Reshaping a minibinder along a strand of a thioesterase

The target, a thioesterase or one domain of it: MGTPHISEIKTIKPEWIDYNGHLNMAFYNVLFDNAADDFYPEIGFGPEYLSERNFTTYTAEFHICYLRELHLDARVRVHSWLLDFDEKRFHTYQEIHHEDGWIAATGEALGLHIDMSGPKVAPMPTDVYERLEKFHEKHSADPWPERAGRGIGIKRKG

The starting binder, a 63-residue miniprotein: MRRFASVLVKYRGRLSAYLVRLDDDGRLILDDDDDDDPALVRARRKAAEFAGDPGAQIWIFPR

The predicted pose of the binder on its target:
């Protein structure tokens, strides 16, 4: 049983604020993406994986649930769990935590491992798969967070 | 060479994204039964549902 990967503190920037003084909906996604970029190297994903091995990841499905508005200069951390995975797919759940202890939004994704020679969905090489297993050991959840799994997940045949 | 796009949907205060194949003209393939992976089948189906829903705001980002 693991704990979430927790990002560094991120401060909401002026260019992300709409005319109501609230974080624009699209920039919640930026926070989630930046958090994924922080932990992807631990698995072996990222720019070098693409340039050196011609593999990447695409998001098959992503959902954001907005719970509470964020304002200019708000300080947040993104919590990320790897809920499930197989040789081709990985299921992540993320929460944006305000420094005062409340959750501003959830993000849930089904990622696909992509061989760019197609491009096509393809199994991970063994070394990357083993690093994903270790990442899961560190950052899984049991039980899954209450908001997770509402329509996204890895479906096993049979 | 196969290509993909991300179909971004805003609906009832939620933001979702679905990965969909593109044809040679850059159009979304929403009605093809052929697929390599169940996750792509599901994503295509969801994108098609929202494409027919007037309450959905949709953006398309080629990959």
């Amino acid at each position: 049983m693991g704990t979430p990967h927790i990002s560094e503190i991120k401060t909401i920037k002026p260019e992300w604020i709409d005319y109501n003084g609230h974080l624009n909906m699209a920039f919640y996604n930026v926070l989630f993406d930046n958090a994924a970029d922080d932990f992807y190297p631990e698995i072996g994903f990222g720019p070098e994986y693409l340039s050196e091995r011609n593999f990447t990841t695409y998001t098959a499905e992503f959902h954001i649930c907005y719970l509470r508005e964020l304002h200019l200069d708000a300080r947040v951390r993104v919590h990320s769990w790897l809920l499930d995975f197989d040789e081709k797919r990985f299921h992540t759940y993320q929460e944006i935590h305000h420094e005062d202890g409340w959750i501003a939004a959830t993000g849930e994704a089904l990622g696909l491992h992509i061989d760019m020679s197609g491009p096509k969905v393809a199994p991970m090489p063994t070394d990357v798969y083993e690093r994903l297993e270790k990442f899961h050991e560190k950052h899984s959840a049991d039980p899954w967070p209450e908001r997770a799994g509402r329509g996204i997940g890895i479906k096993r045949k049979g | 060479m196969r290509r993909f796009a991300s179909v971004l949907v805003k609906y009832r205060g939620r933001l979702s994204a679905y990965l969909v194949r593109l044809d040679d003209d850059g159009r979304l393939i929403l009605d093809d039964d052929d697929d390599d992976d169940p996750a792509l089948v599901r994503a295509r189906r969801k994108a098609a549902e929202f494409a027919g829903d007037p309450g959905a705001q949709i953006w398309i980002f080629p990959r």

The site centers on the target strand running from Y58 to Y66. The binder's second strand pairs with it through backbone hydrogen bonds from L15, A17 and L19 to target I64, F62 and A60, respectively. At one end, binder M1 and F4 rest on target P119, and at the other, binder K10 meets target M25. Binder L40 covers target L112 and V121, while binder D37 and R42 form salt bridges with target R89 and E61. All structures and binding effects described here are computed, and none is measured. Each design mutates the best binder so far, called the parent sequence, and is compared with it.

The variant L15→F/S16→A/A39→P shows a predicted loss in affinity. No reliable complex emerges, so explanations rest on the parent's contacts. There, L15 lies against target I64 and Y66, S16 hydrogen-bonds to target H63, and A39 grazes the surface around target L112. Alanine cannot make that hydrogen bond, and proline may disturb the binder's helix, though the effects cannot be separated.

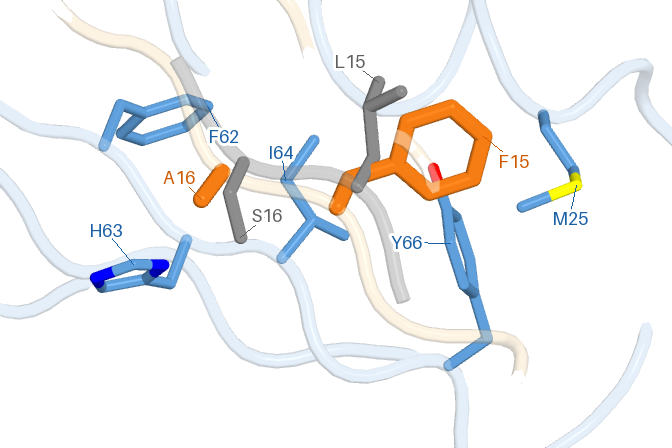
L15→F/S16→A overlaid on the parent's pose near target H63, I64 and Y66, with old side chains gray, new ones orange and target residues blue. Here and below, any dashes link polar atoms that lie close in one sampled model; some don't hold up in repeat predictions, and the text doesn't count them.

Against the parent sequence, R2→P/L19→A/L40→G is predicted to make a far poorer binder. Its placement on the target is uncertain. R2 has little contact to lose, but L19 sits on target Y58, T59 and A60, and L40 on target L112 and V121. Shrinking both leucines probably strips away much of the nonpolar contact.

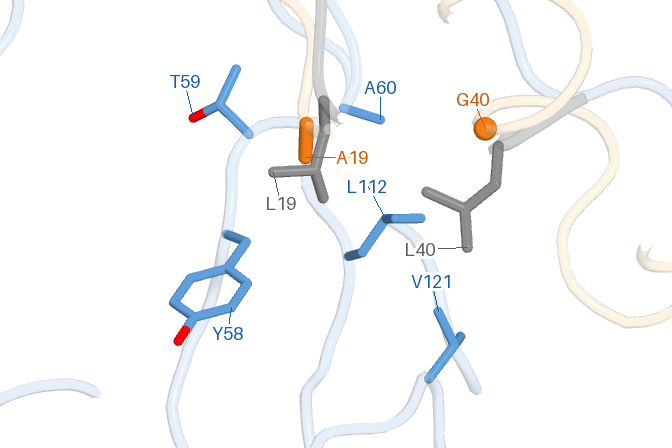
L19→A/L40→G overlaid on the parent's pose, with target Y58, A60, L112 and V121.

The Y18→D/D37→R variant probably binds much worse, according to a prediction that finds no dependable pose. Y18 lies across target E61 and H63, and D37 pairs with target R89. The mutations would put aspartate beside glutamate and arginine beside arginine, so repulsion between like charges is a plausible cause.

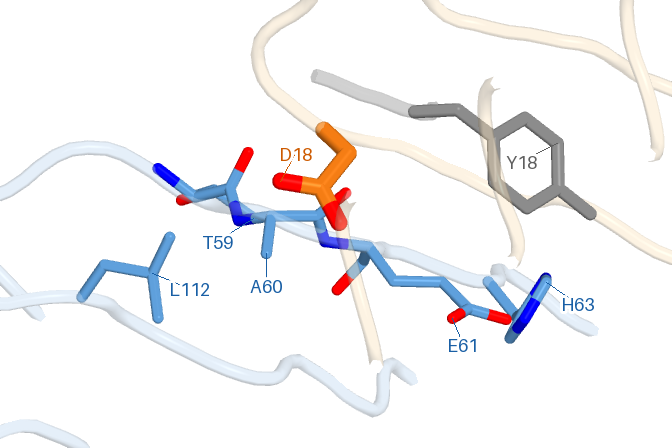
Y18→D overlaid on the parent's pose beside target E61 and H63.

The computed effect of L15→Y/S16→Y on binding is positive. Y15 keeps the backbone bond to target I64 and the packing on I64 and Y66, and also reaches target M25. Y16 rests against target H63 without serine's hydrogen bond, while binder Y18 loses touch with that histidine. Farther off, binder M1 gains a backbone bond to target G118 and contact with K120, and binder F4 reaches target I114. The broad rings may seat the strand better, although neither can be credited alone. Both tyrosines enter the parent sequence.

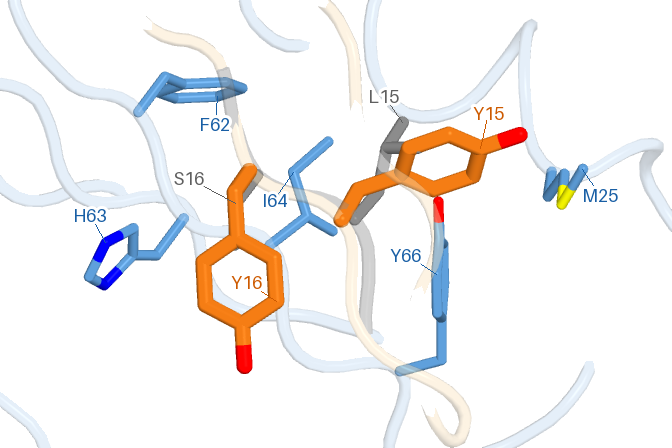
L15→Y/S16→Y with target M25, H63, I64 and Y66.

By prediction, L19→F/R42→Y should bind far less tightly than the parent sequence. The model cannot place it with confidence. Tyrosine gives up R42's salt bridge to target E61 and presumably its hydrogen bond to the target G151 backbone. Phenylalanine may also be too bulky for leucine's place against target Y58 and A60.

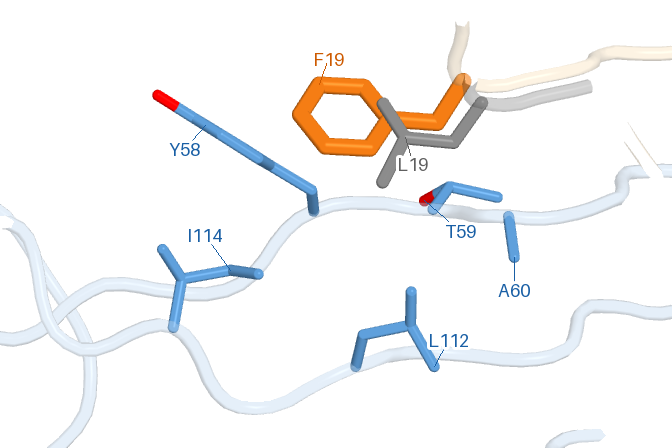
L19→F beside target Y58, T59 and A60.

For R2→F/Y16→F/L19→F, the prediction is a large loss in affinity, with no trustworthy complex. R2 only brushes target P119, and position 16 loses just a hydroxyl from the ring against target H63. L19→F recurs here with R42 intact, which adds to the suspicion that a ring fits poorly at position 19.

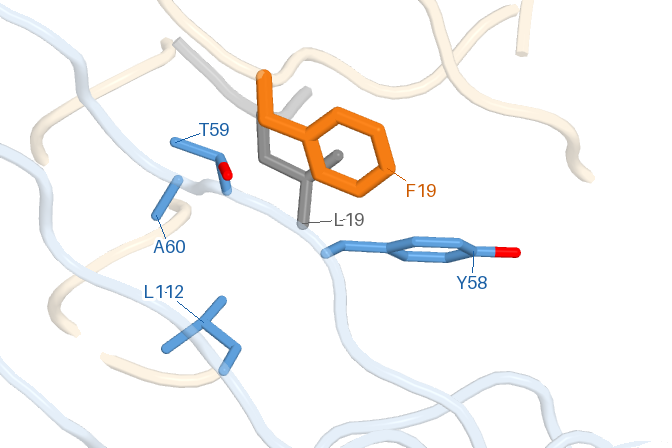
L19→F among target Y58, A60 and L112.

Relative to the parent sequence, Y16→F/A43→L is expected to leave a much poorer binder. Its pose is unresolved. A43 sits on the binder's helix, just within reach of target A60 and E61, where leucine could crowd the paired strands. The missing hydroxyl at position 16 could also matter, though the parent shows no hydrogen bond from it to the target.

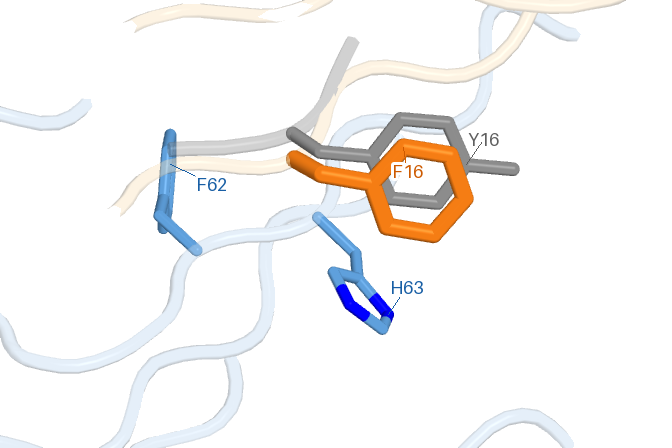
Y16→F overlaid on the parent's pose next to target F62 and H63.

The A17→H/L19→I variant is predicted to bind worse, and its position on the target is in doubt. Both mutations fall on residues whose backbones bond to the target strand, at F62 and A60. Histidine adds polar bulk, while isoleucine branches closer to the backbone than leucine. Either might upset the pairing.

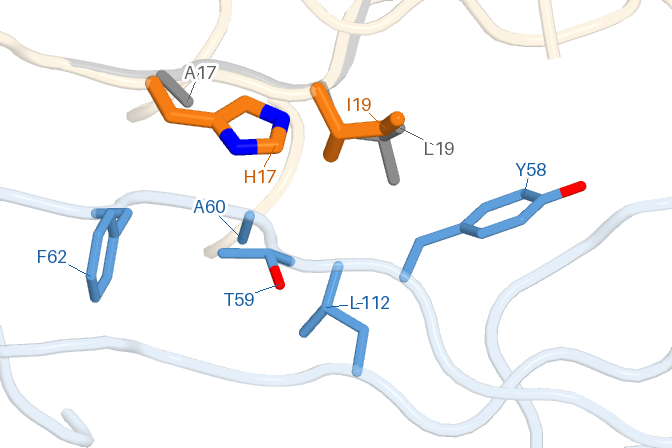
A17→H/L19→I along target Y58, A60 and F62.

The modelled effect of M1→A/Y16→R/R21→G on binding is strongly negative. No convincing pose remains. In the parent, M1 bonds to the backbone of target G118 and lies on K120, and R21 hydrogen-bonds to the backbone of target P119. Trimming both side chains may loosen the hold on that loop, while arginine replaces the ring against target H63.

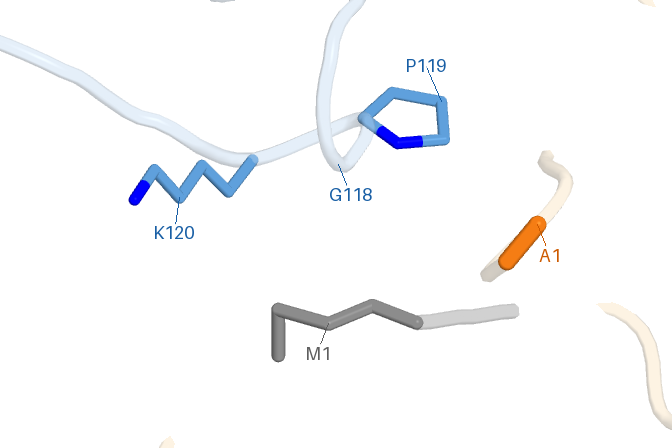
M1→A beside target G118, P119 and K120.

The Y16→S/R63→Q variant should, by computation, bind less tightly than the parent sequence. S16 still touches target H63, but Q63 fails to keep arginine's contact with target Y58. Binder M1 also lets go of target G118 and K120, and binder F4 of target I114. These contacts arrived with the two tyrosines, which suggests that Y16 helps position the binder, although the terminal mutation may share the responsibility.

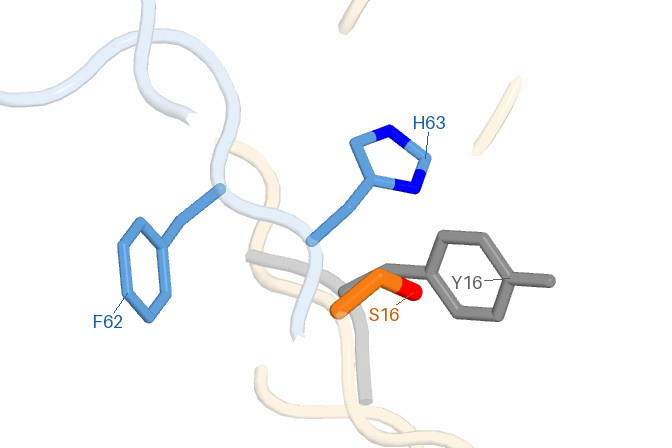
Y16→S next to target F62 and H63.

With A17→V/R42→T, the predicted affinity is essentially unchanged. V17 keeps the backbone bond to target F62 and adds side-chain contact with it. T42 loses the salt bridge to target E61 and the bond to the G151 backbone, but binder K46, a helical turn away, takes over both. The positive charge apparently can come from either position. The parent sequence is retained.

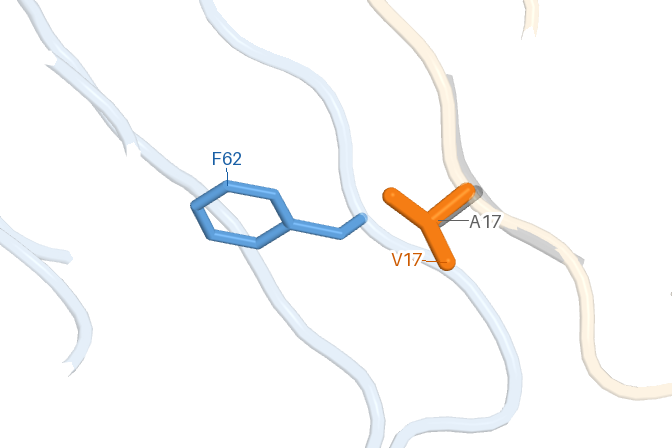
A17→V beside target F62.

Compared with the parent sequence, Y16→H/R21→K is predicted to yield a poorer binder, with no well-defined complex. Histidine offers target H63 a smaller ring than tyrosine does. Lysine keeps the charge at position 21 but may not reproduce arginine's hydrogen bond to the target P119 backbone.

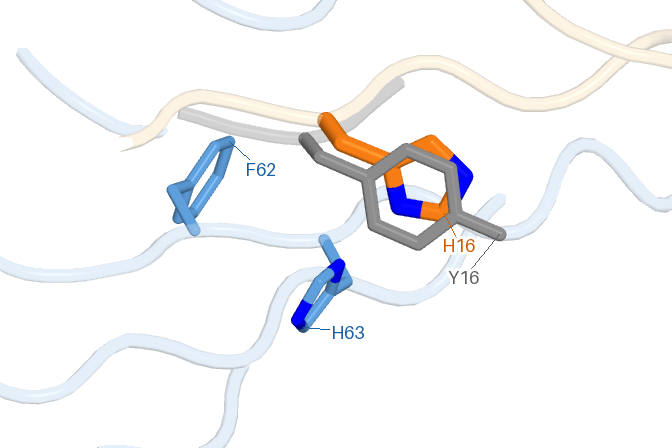
Y16→H alongside target F62 and H63.

The L8→H/R63→H variant binds much better in the prediction. L8, on the binder's first strand, has no lasting target contact, and H8 only skims target N29. The binder's new terminal histidine lies against target Y58, as arginine did. Ring-to-ring packing might suit that spot, but such modest contact changes do not explain so large a gain. Both histidines join the parent sequence.

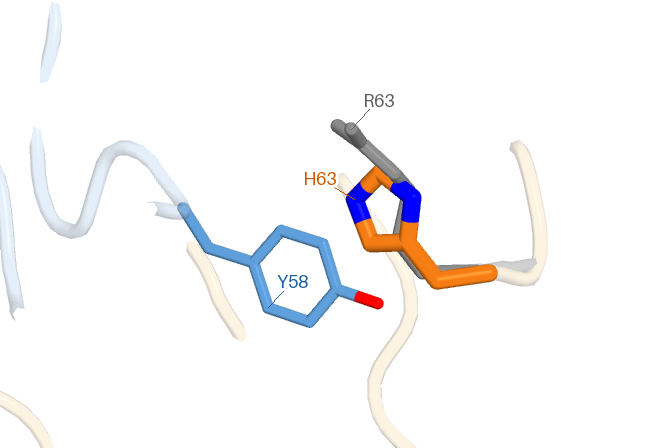
Binder R63→H beside target Y58.

The predicted effect of F4→R/Y16→D on binding is sharply negative, and the model settles on no firm pose. F4 occupies a largely nonpolar patch formed by target Y58, I114 and P119, probably a poor setting for a charge. Aspartate meanwhile removes the ring that rests on target H63.

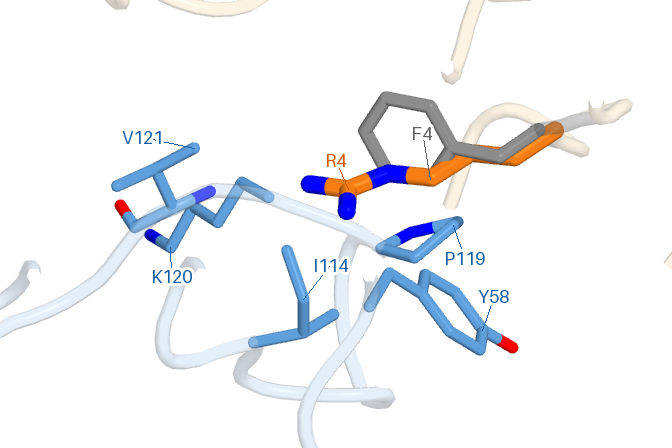
F4→R overlaid on the parent's pose, with target Y58, I114 and P119.

The F4→Y/L19→H variant is expected to bind far less tightly than the parent sequence. It cannot be placed reliably. Both original residues lie against target Y58, and both mutations bring in polar groups. Burying a hydroxyl or an imidazole without a hydrogen-bonding partner is costly, which may account for the result.

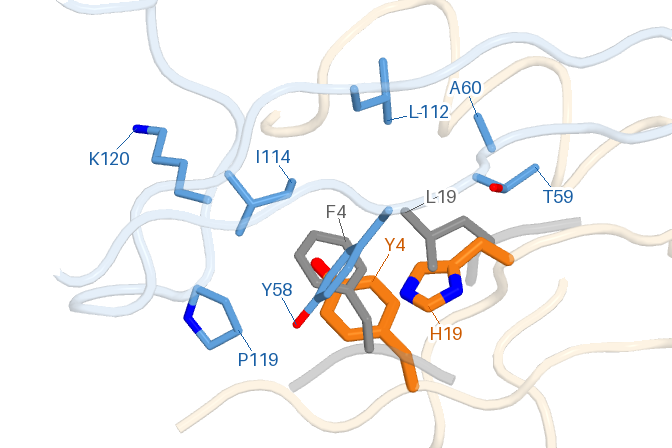
F4→Y/L19→H near target Y58, A60, I114 and P119.

The variant R14→E/Y16→R/L40→K gives a large computed loss in affinity and an uncertain pose. R14 has only glancing contact with target H63 and I64. Y16→R again removes the ring from target H63, and L40→K puts a charge against nonpolar target L112 and V121. These last two look like the likelier causes.

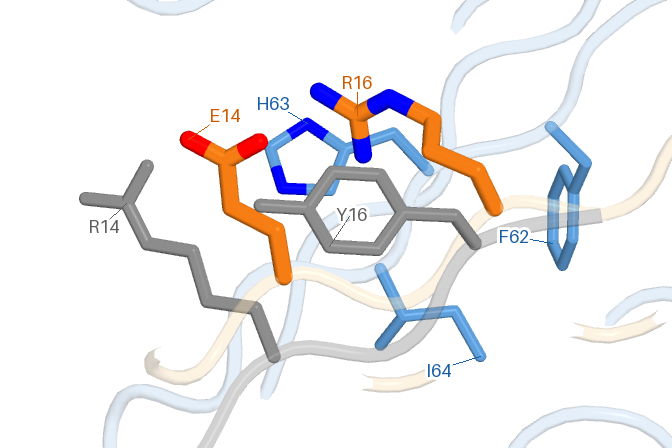
R14→E/Y16→R overlaid on the parent's pose by target F62, H63 and I64.

Against the parent sequence, Y15→W/Y16→L/D37→W is predicted to produce a far weaker binder. No credible complex is found. Tryptophan may be too large for Y15's place on target I64 and Y66, and leucine lacks a flat face to offer target H63. W37 cannot form the salt bridge to target R89.

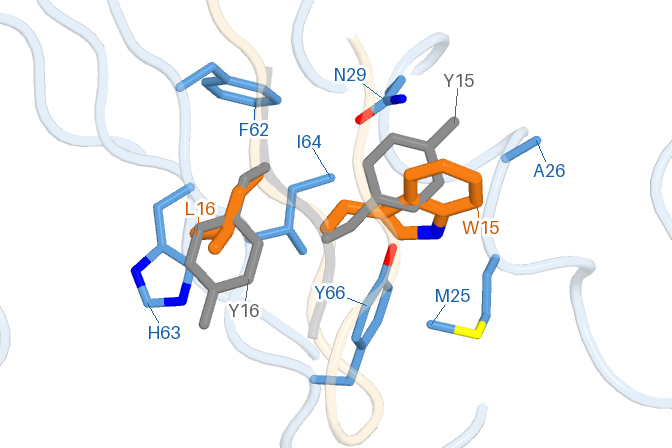
Y15→W/Y16→L overlaid on the parent's pose near target H63, I64 and Y66.

The F4→M/R14→E/D35→N variant probably binds better, as modelled. M4 keeps phenylalanine's contacts with target Y58, I114 and P119, so this patch does not seem to need a ring. E14 now hydrogen-bonds to target H63 and lies against it, which argues that R14→E was not the main trouble in its earlier design. Position 35 stays clear of the target. On the helix, binder K46 gains a salt bridge to target E61, and binder R42 trades its bond to target G151 for contact with K155. The glutamate's new bond is a plausible contributor, but it is not isolated. All three mutations pass into the parent sequence.

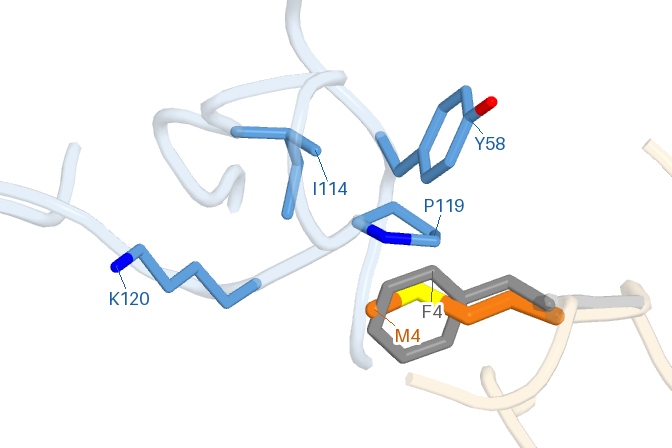
F4→M with target Y58, I114 and P119.

The computed effect of E14→R/Y16→S/K46→L on binding is strongly negative, leaving no dependable pose. The first two mutations remove the glutamate's hydrogen bond and the tyrosine ring from target H63. Leucine can replace neither K46's salt bridge to target E61 nor its bond to the G151 backbone. The losses probably compound, and the parent sequence stands.

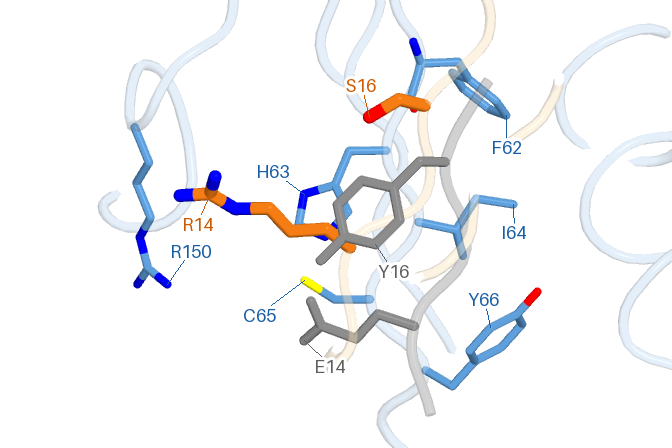
E14→R/Y16→S overlaid on the parent's pose beside target F62, H63 and I64.

The best design overall carries F4→M/L8→H/R14→E/L15→Y/S16→Y/D35→N/R63→H. It is predicted to bind far better than the starting binder, with a confidently modelled interface.

Its sequence: MRRMASVHVKYRGEYYAYLVRLDDDGRLILDDDDNDDPALVRARRKAAEFAGDPGAQIWIFPH

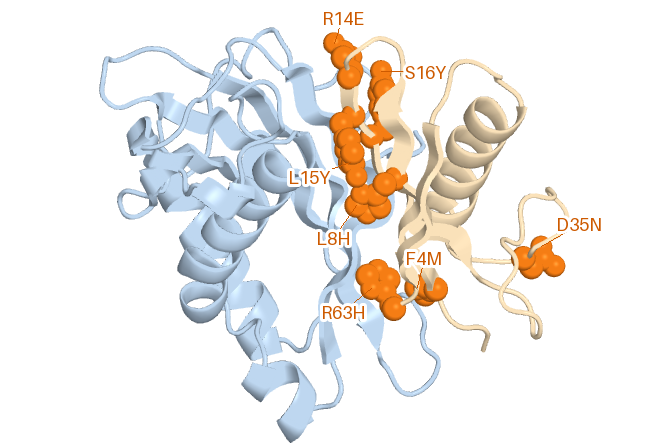
The whole final complex, with the target pale blue, the binder pale orange and the side chains that differ from the start as orange spheres.

The predictions favor a binder that pairs its backbone with target A60, F62 and I64 and covers the surface on both sides of that strand. Because every design combines mutations, preferences at single positions remain inferences. Leucine is favored at binder position 19, against target Y58 to A60, since every design replacing it fares worse. Position 17 accepts alanine or valine. Tyrosine suits position 15, where it ends up packing on target I64 and Y66 and hydrogen-bonding to target N29. Target H63 is best served by binder Y16 together with E14, and no design that replaces Y16 matches its parent.

Around the strand, the predictions favor nonpolar side chains on nonpolar patches: methionine or phenylalanine at binder position 4 for target Y58, I114 and P119, and leucine at 40 for target L112 and V121. Binder M1 and R21 hold the target's G118 to K120 loop. Binder D37 supplies an acid for target K88 and R89, and binder R42 or K46 a base for target E61. The histidines at binder positions 8 and 63 are worth keeping as a pair, though their predicted benefit is unexplained. The predictions weigh against polar or charged groups at binder positions 4, 19 and 40, shrinking the two leucines, adding bulk at 19 or 43, and setting like charges against target E61 or R89.